# Nanobody mutations against a gamma-butyrobetaine hydroxylase-like N-terminal domain-containing protein

Target, from Pentapetalae: MSEFLRIHSPAVDAKVRSIAGEKVISGRRHVGIMSAEPVGNYGVRIVFDDLHNTGIYSWDYLYHLGSNKFSLMRNYIKTLNKYGLKRDPPRRK

Starting nanobody (numbered sequentially, not by an antibody scheme): QVQLQESGGGLVQAGGSLRLSCAASGRTDSIATEGWFRQAPGKEREFVAAVNLFTDSTYYADSVKGRFTISRDNAKNTVFLQMNSLKPEDTAVYYCAGRILMRISTDEPYYDYWGKGTQVTVSS

Co-folded model of the target and the binder:
């Protein structure tokens, strides 16, 4: 769950790089959620233990993620394989 | 299963305007980003504009900035491309495309759903 929300954060870690090309978030298999803060009636801001704290998940977006969870995760795994990336952090040795 | 249907193409004089529509049907809850690409004869398909359906953030190719506006009608699952100040170099087949991911991409292989295209011809 935490990984799934992290890899689909509506905020990008580097906005320009995300638009200029496909940025694939990897190495987040074990990421945790530190907090979830309401943003009025709009949705929630989720703070992850990898210091990503800028994602505001609207209720409509959370519904989209839930409704498409299998397809989104399958596409994510395919994309990781395409670029030779892993869900596990790169410093596992 | 997502179907995308373009409409609104046609012939117009340089300096004129056209409004393209892209109607989505089927599993429309699988679409998070919609965009427009175009392909002129003998050229590769190129990015025109896109909108994030959850944030309403937009992104435009430099060649169309200030002339084209992307917008949408949430109630009808329809995205529009308003094309103003049209030039002969805007002549192309315009394709509607959709993504399951909310992040906008300018690269056509990252789009999951495609329409059949609509011809836009701008005469000098």
């Amino acid at each position: 769950m935490s990984e799934f929300l992290r890899i689909h954060s509506p905020a990008v870690d580097a906005k320009v790089r995300s638009i200029a090309g496909e940025k694939v978030i990897s190495g987040r298999r074990h990421v945790g959620i530190m907090s979830a803060e309401p943003v009025g009636n709009y949705g929630v801001r989720i703070v992850f233990d990898d210091l990503h704290n800028t994602g505001i998940y609207s209720w409509d977006y959370l519904y989209h993620l839930g409704s498409n969870k299998f397809s989104l995760m399958r596409n994510y795994i395919k994309t990781l394989n395409k670029y030779g990336l892993k869900r596990d952090p790169p410093r596992r040795k | 299963q997502v179907q995308l249907q373009e409409s609104g193409g046609g012939l117009v004089q340089a300096g004129g305007s056209l409004r393209l529509s892209c109607a989505a049907s089927g599993r429309t809850d699988s679409i998070a980003t919609e965009g427009w690409f175009r392909q002129a004869p003998g050229k590769e398909r190129e990015f025109v504009a896109a909108v994030n359906l959850f944030t309403d953030s937009t992104y435009y190719a430099d060649s169309v900035k200030g002339r084209f506006t992307i917008s949408r009608d949430n109630a009808k699952n329809t995205v529009f491309l308003q094309m103003n100040s049209l030039k002969p170099e805007d002549t192309a087949v315009y394709y509607c495309a959709g993504r399951i991911l909310m992040r906008i991409s300018t690269d056509e292989p990252y789009y999951d759903y495609w329409g059949k295209g609509t011809q836009v011809t701008v005469s000098s």

All structures and outcomes below were computed, and none has been tested experimentally.

## Trial 1. D29N/I31N

In binder CDR1, D29 formed backbone hydrogen bonds with target H64 and N68, while I31 grazed H64. Changing both to asparagine gave a predicted loss. The variant could not be placed reliably on the target, and neither mutation could be singled out. The starting design remained the baseline.

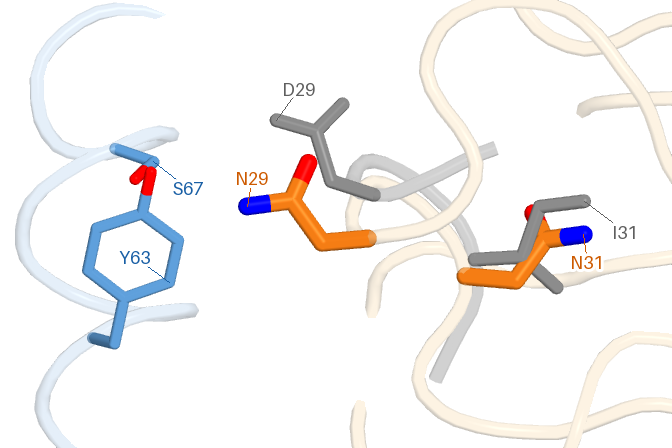
D29N/I31N with target Y63 and S67; in close-ups, old side chains are gray, new ones orange and target residues blue. In every panel, a dashed line is a polar contact in that particular model; the description keeps to bonds found in a majority of the models.

## Trial 2. I100L

Binder I100, in CDR3, lay against target N68 and L72 and made a backbone hydrogen bond to H64. Leucine left predicted binding about the same and was not kept. The nanobody adopted a different pose, with L100 against target N75, so similar outcomes concealed different interfaces.

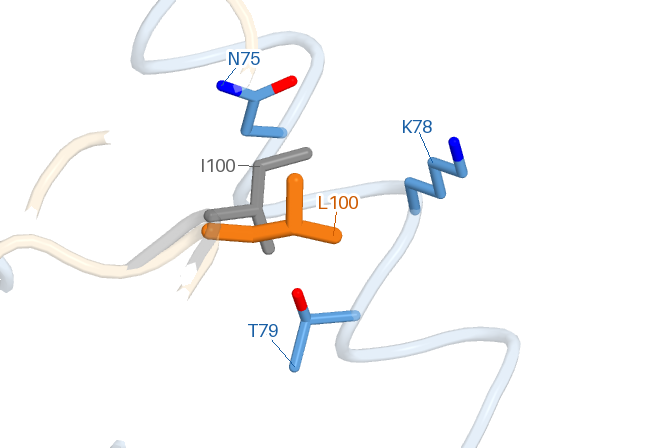
I100L with target N75, K78 and T79, the old binder superposed on the new pose.

## Trial 3. Y59N/R99H

Binder Y59, in CDR2, had no persistent target contact, whereas R99 in CDR3 formed a salt bridge with target E22. The calculation disfavored the pair, which was dropped. No dependable pose emerged. Histidine is shorter than arginine and mostly neutral, so it may have failed to sustain the bridge, although Y59N could also have contributed.

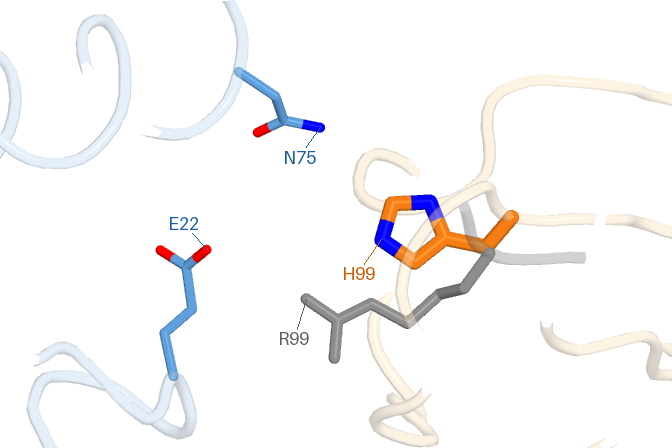
R99H with target E22 and N75.

## Trial 4. N52S

Binder N52, in CDR2, made no lasting contact with the target. With serine here, the modelled interaction got stronger, and N52S entered the baseline. S52 also lacked a lasting contact, so the interface offered no direct explanation. The smaller side chain may have affected the shape of CDR2.

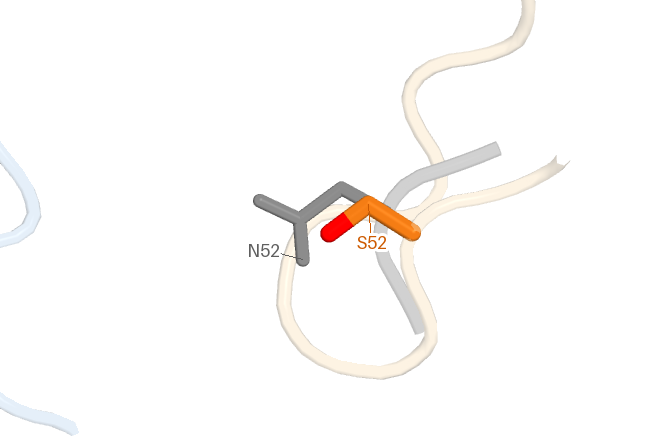
N52S, with no target residue near enough to be drawn.

## Trial 5. I100N/S105N

Both mutations fell in binder CDR3, where I100 contacted target H64, N68 and L72, and S105 had no regular partner. The result was a large predicted loss, and the baseline stood. The pose became uncertain. A polar amide plausibly suited the hydrophobic surface of target L72 poorly, but the effect of S105N was not separated.

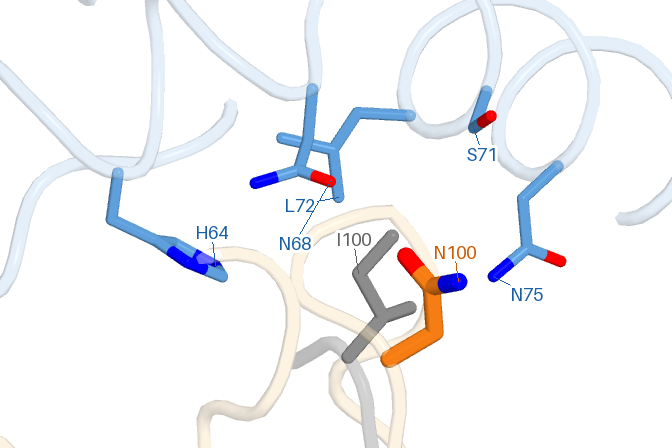
I100N superposed on the earlier pose, with target H64, N68, S71, L72 and N75.

## Trial 6. S57N/M102L

Binder S57, in CDR2, had no stable contact, while M102 in CDR3 rested against target P10 and Y61. Predicted binding was essentially unchanged, and neither mutation was retained. L102 kept the same partners, suggesting that this proline and aromatic ring could accommodate either hydrophobic side chain. N57 added a hydrogen bond to the backbone of target A14, without a net benefit for the pair.

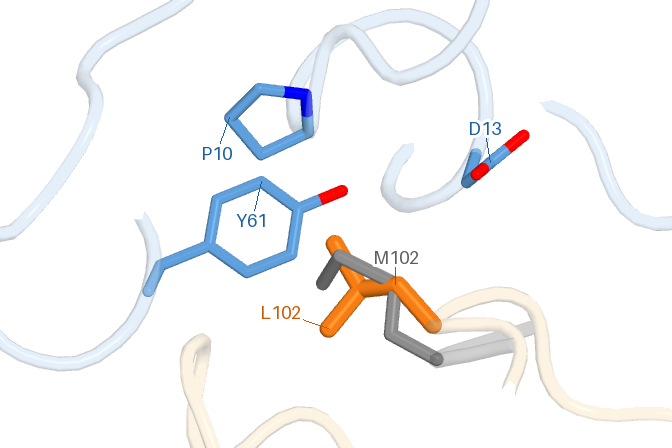
M102L with target P10, D13 and Y61.

## Trial 7. I31P/F54S

Binder I31 only brushed target H64, whereas F54 in CDR2 sat against the helical target residues D60, Y61 and H64. The double mutant was strongly disfavored by the calculation and was discarded. It had no reliable placement. Serine probably could not replace the broad contact of a phenyl ring, though proline may also have distorted CDR1.

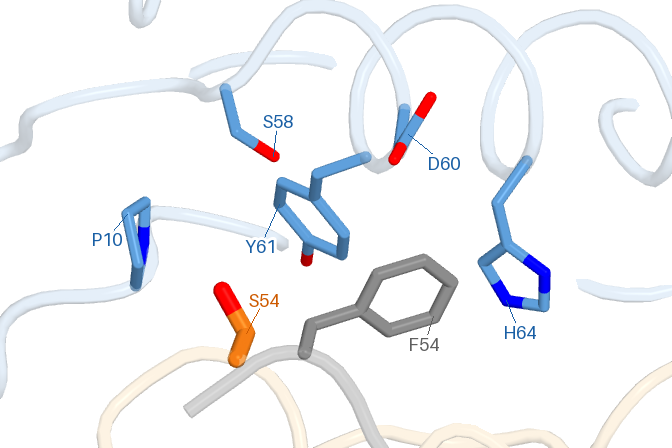
F54S with target P10, S58, D60, Y61 and H64.

## Trial 8. I100L

This mutation was tried again, now on the baseline carrying N52S. Binder I100 still touched target N68 and L72 and held its backbone hydrogen bond to H64. Predicted binding was much weaker, and isoleucine stayed. No pose was well defined. The contacts did not explain the difference from trial 2, which suggested that leucine's effect depended on the rest of the binder.

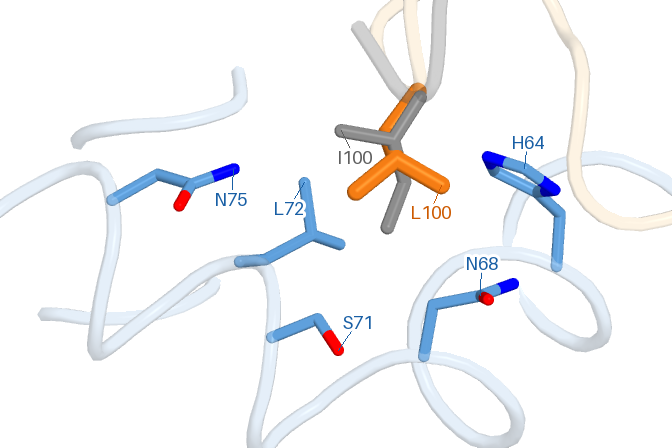
I100L with target H64, N68, S71, L72 and N75.

## Trial 9. L101Y/I104K

In binder CDR3, L101 made marginal contact with target H8, E22 and L72, and I104 had no consistent partner. The modelled interaction got much weaker, so the pair was set aside. The variant's position was unresolved. The tyrosine hydroxyl might have been hard to bury, or the new lysine charge might have disturbed the loop; the trial could not distinguish these possibilities.

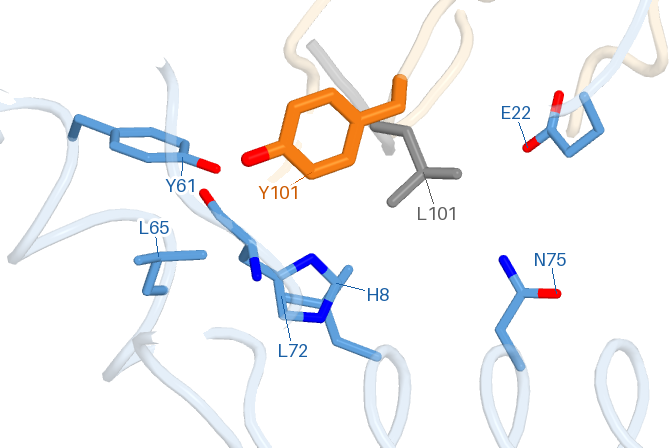
L101Y superposed on the earlier pose, with target H8, E22, Y61, L65, L72 and N75.

## Trial 10. D107P

Binder D107, in CDR3, touched target A20 only lightly. Proline produced a large predicted loss and was not adopted. No trustworthy pose remained, which so slight a contact could hardly explain. The aspartate may have supported the loop's conformation, and proline both removed its carboxylate and restricted the backbone.

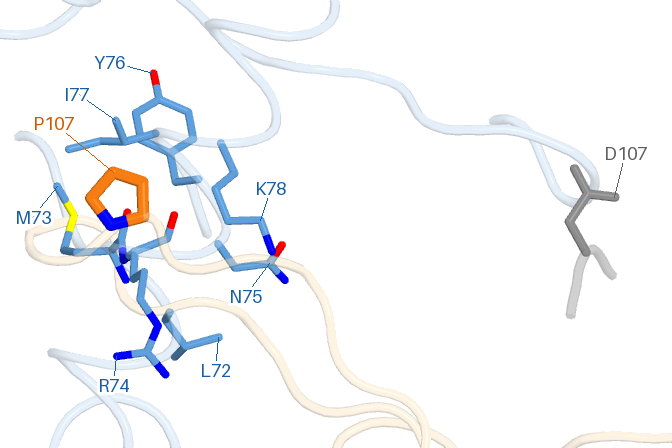
D107P superposed on the earlier pose, with target residues L72 through K78.

## Trial 11. R99K/T106F

Binder R99 paired with target E22, while T106, also in CDR3, had no sustained contact. The calculation strongly disfavored this combination, leaving the baseline as it was. The variant could not be positioned with confidence. Lysine kept the charge but, like histidine in trial 3, lacked the guanidinium group that can engage both carboxylate oxygens. The bulk of F106 was another possible cause.

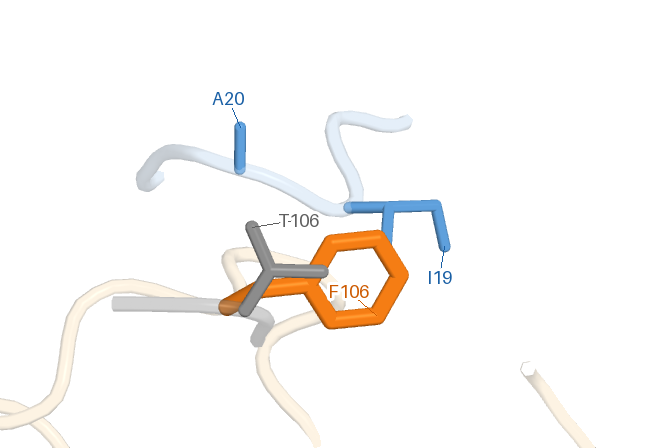
T106F superposed on the earlier pose, with target I19 and A20.

## Trial 12. R103K/T106L

In CDR3, binder R103 leaned against target V12, and T106 again had no steady partner. Predicted binding fell sharply, and both mutations were dropped. The pose was indeterminate. As in trial 11, an arginine had become lysine while T106 became larger and hydrophobic, so either kind of change could have been responsible.

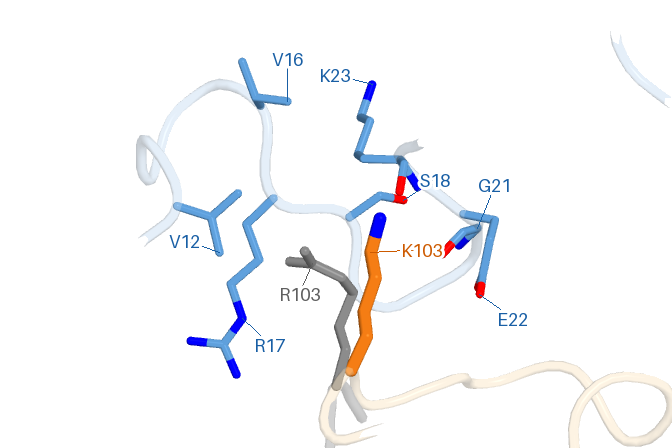
R103K superposed on the earlier pose, with target V12, V16, R17, S18, G21, E22 and K23.

## Trial 13. L101F

Binder L101, which skimmed target H8, E22 and L72, was replaced on its own. Phenylalanine brought a predicted gain and joined N52S in the baseline.

F101 settled against target H8 and L72, probably filling space that leucine had left open. Elsewhere, binder Y110 gained contact with target T79 and binder D112 hydrogen-bonded to target N75, while binder D29 lost its backbone bond to target N68. The contrast with trial 9 could reflect either tyrosine's hydroxyl or the accompanying I104K.

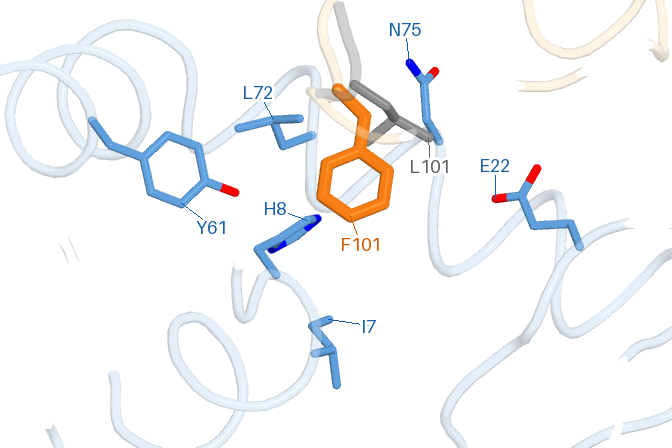
L101F with target I7, H8, E22, Y61, L72 and N75.

## Trial 14. R103G

Binder R103 now hydrogen-bonded to the backbone of target S9, in a loop. With glycine, the modelled interaction became far weaker, and arginine was retained. The variant lacked a credible pose. Removing the side chain presumably cost that bond and loosened CDR3. Together with trial 12, this suggested that arginine's reach and hydrogen-bond donors mattered here.

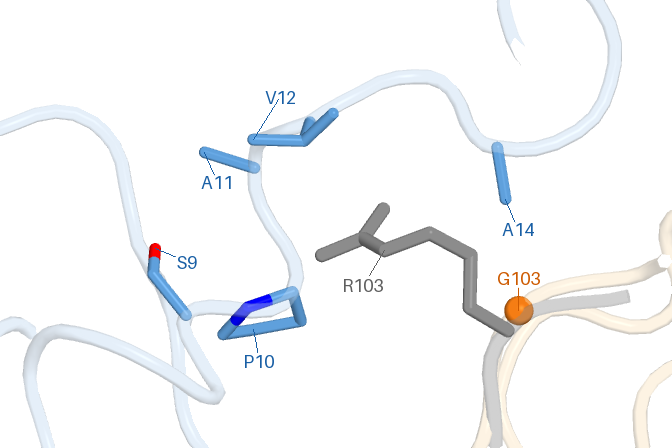
R103G with target S9, P10, A11, V12 and A14.

## Trial 15. P109S/Y110Q

Late in binder CDR3, P109 grazed target K82, while Y110 lay against target E22 and T79 and hydrogen-bonded to Y83. The pair was strongly favored by the calculation, and both mutations were carried forward.

S109 contacted and hydrogen-bonded to target K82. Q110 hydrogen-bonded to T79 and rested against T79 and Y83. Binder F101 also reached target N75 and Y76, and binder R103 met target E22. Polar side chains and a freer backbone may have let the loop fit this polar helical surface more closely, though the individual contributions were unknown.

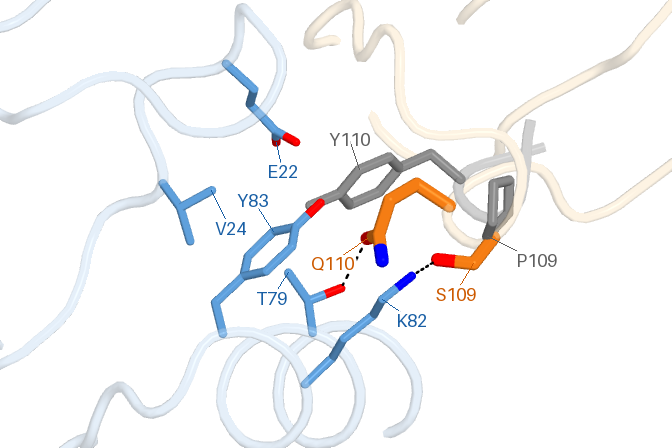
P109S/Y110Q with target E22, V24, T79, K82 and Y83.

## Trial 16. D107M

In the current baseline, binder D107 formed a salt bridge with target K82 and a hydrogen bond with Y83. Methionine led to a large predicted loss and was not kept.

M107 lay against target A20 instead. Binder F101 lost target N75 and Y76, and binder R103 lost target E22. An uncharged side chain could not replace the carboxylate's interactions, and the wider changes suggested, as in trial 10, that aspartate also helped organize CDR3.

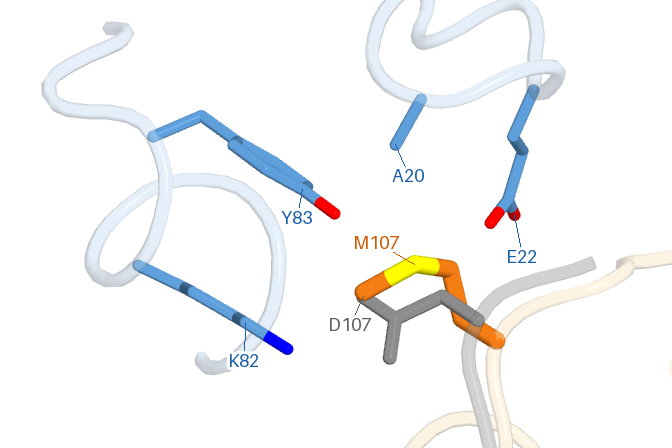
D107M with target A20, E22, K82 and Y83.

## Trial 17. S30L/I100L

Binder S30, in CDR1, lightly touched target H64 and N68. Binder I100 contacted N68 and L72 and had a backbone hydrogen bond to H64. Predicted binding was stronger with both leucines, which were retained.

L30 remained peripheral, while L100 preserved the isoleucine's contacts and added target S71. Binder R103 gained a hydrogen bond to the backbone of target A11, but binder F101 lost target N75 and Y76, and binder S105 lost target E22. Given trials 2 and 8, the reworked CDR3 or S30L may have allowed leucine to fit; neither mutation could be credited alone.

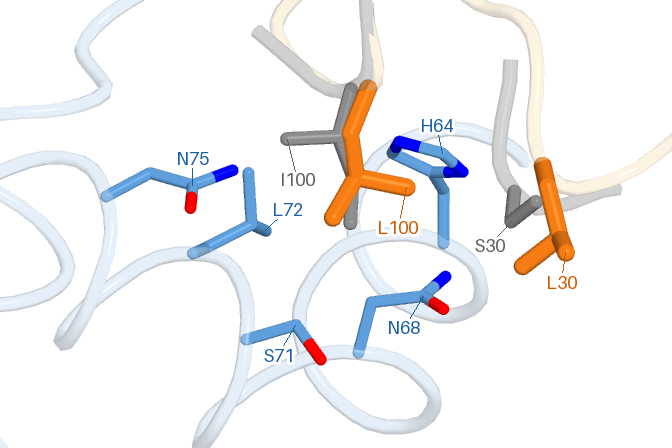
S30L/I100L with target H64, N68, S71, L72 and N75.

## Best design and what the predictions favor

The best design carried S30L/N52S/I100L/L101F/P109S/Y110Q. Its interface was modelled with confidence, and its predicted binding was much stronger than that of the starting nanobody.

Final sequence: QVQLQESGGGLVQAGGSLRLSCAASGRTDLIATEGWFRQAPGKEREFVAAVSLFTDSTYYADSVKGRFTISRDNAKNTVFLQMNSLKPEDTAVYYCAGRLFMRISTDESQYDYWGKGTQVTVSS

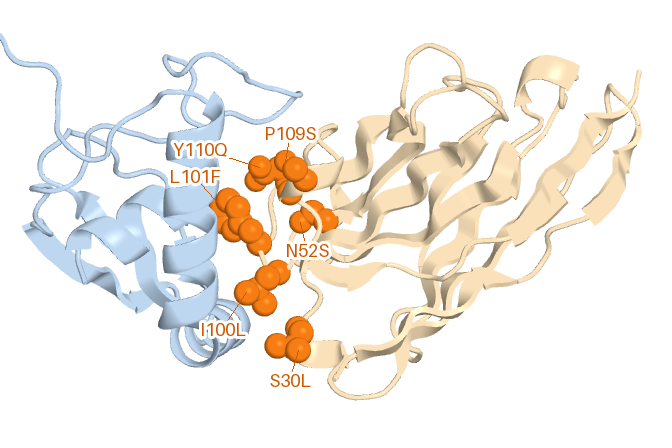
The whole final complex, with the target pale blue, the binder pale orange and side chains differing from the start as orange spheres.

The predictions favored hydrophobic side chains at the center of the interface. Binder F54 covered target D60, Y61 and H64, binder F101 met target H8, and methionine or leucine at binder 102 fitted target P10 and Y61. Binder 100 lay against target N68, S71 and L72, with the choice of leucine or isoleucine depending on context. Binder D29 and L100 both made backbone hydrogen bonds to target H64.

Around this center, the predictions favored matched charges and hydrogen bonds. Binder R99 paired with target E22, binder R103 reached the backbone of target S9 and A11, and binder T106 hydrogen-bonded to the backbone of target A20. Along the target's polar helical surface, binder D107 engaged K82 and Y83, while binder S109, Q110 and D112 bonded to target K82, T79 and N75, respectively.

The clearest changes to avoid were glycine at binder 103 and proline or methionine at 107, each strongly disfavored on its own. Replacing R99, putting small or polar residues at 54 or 100, and adding bulk at 106 were also disfavored, although only in combination with other mutations.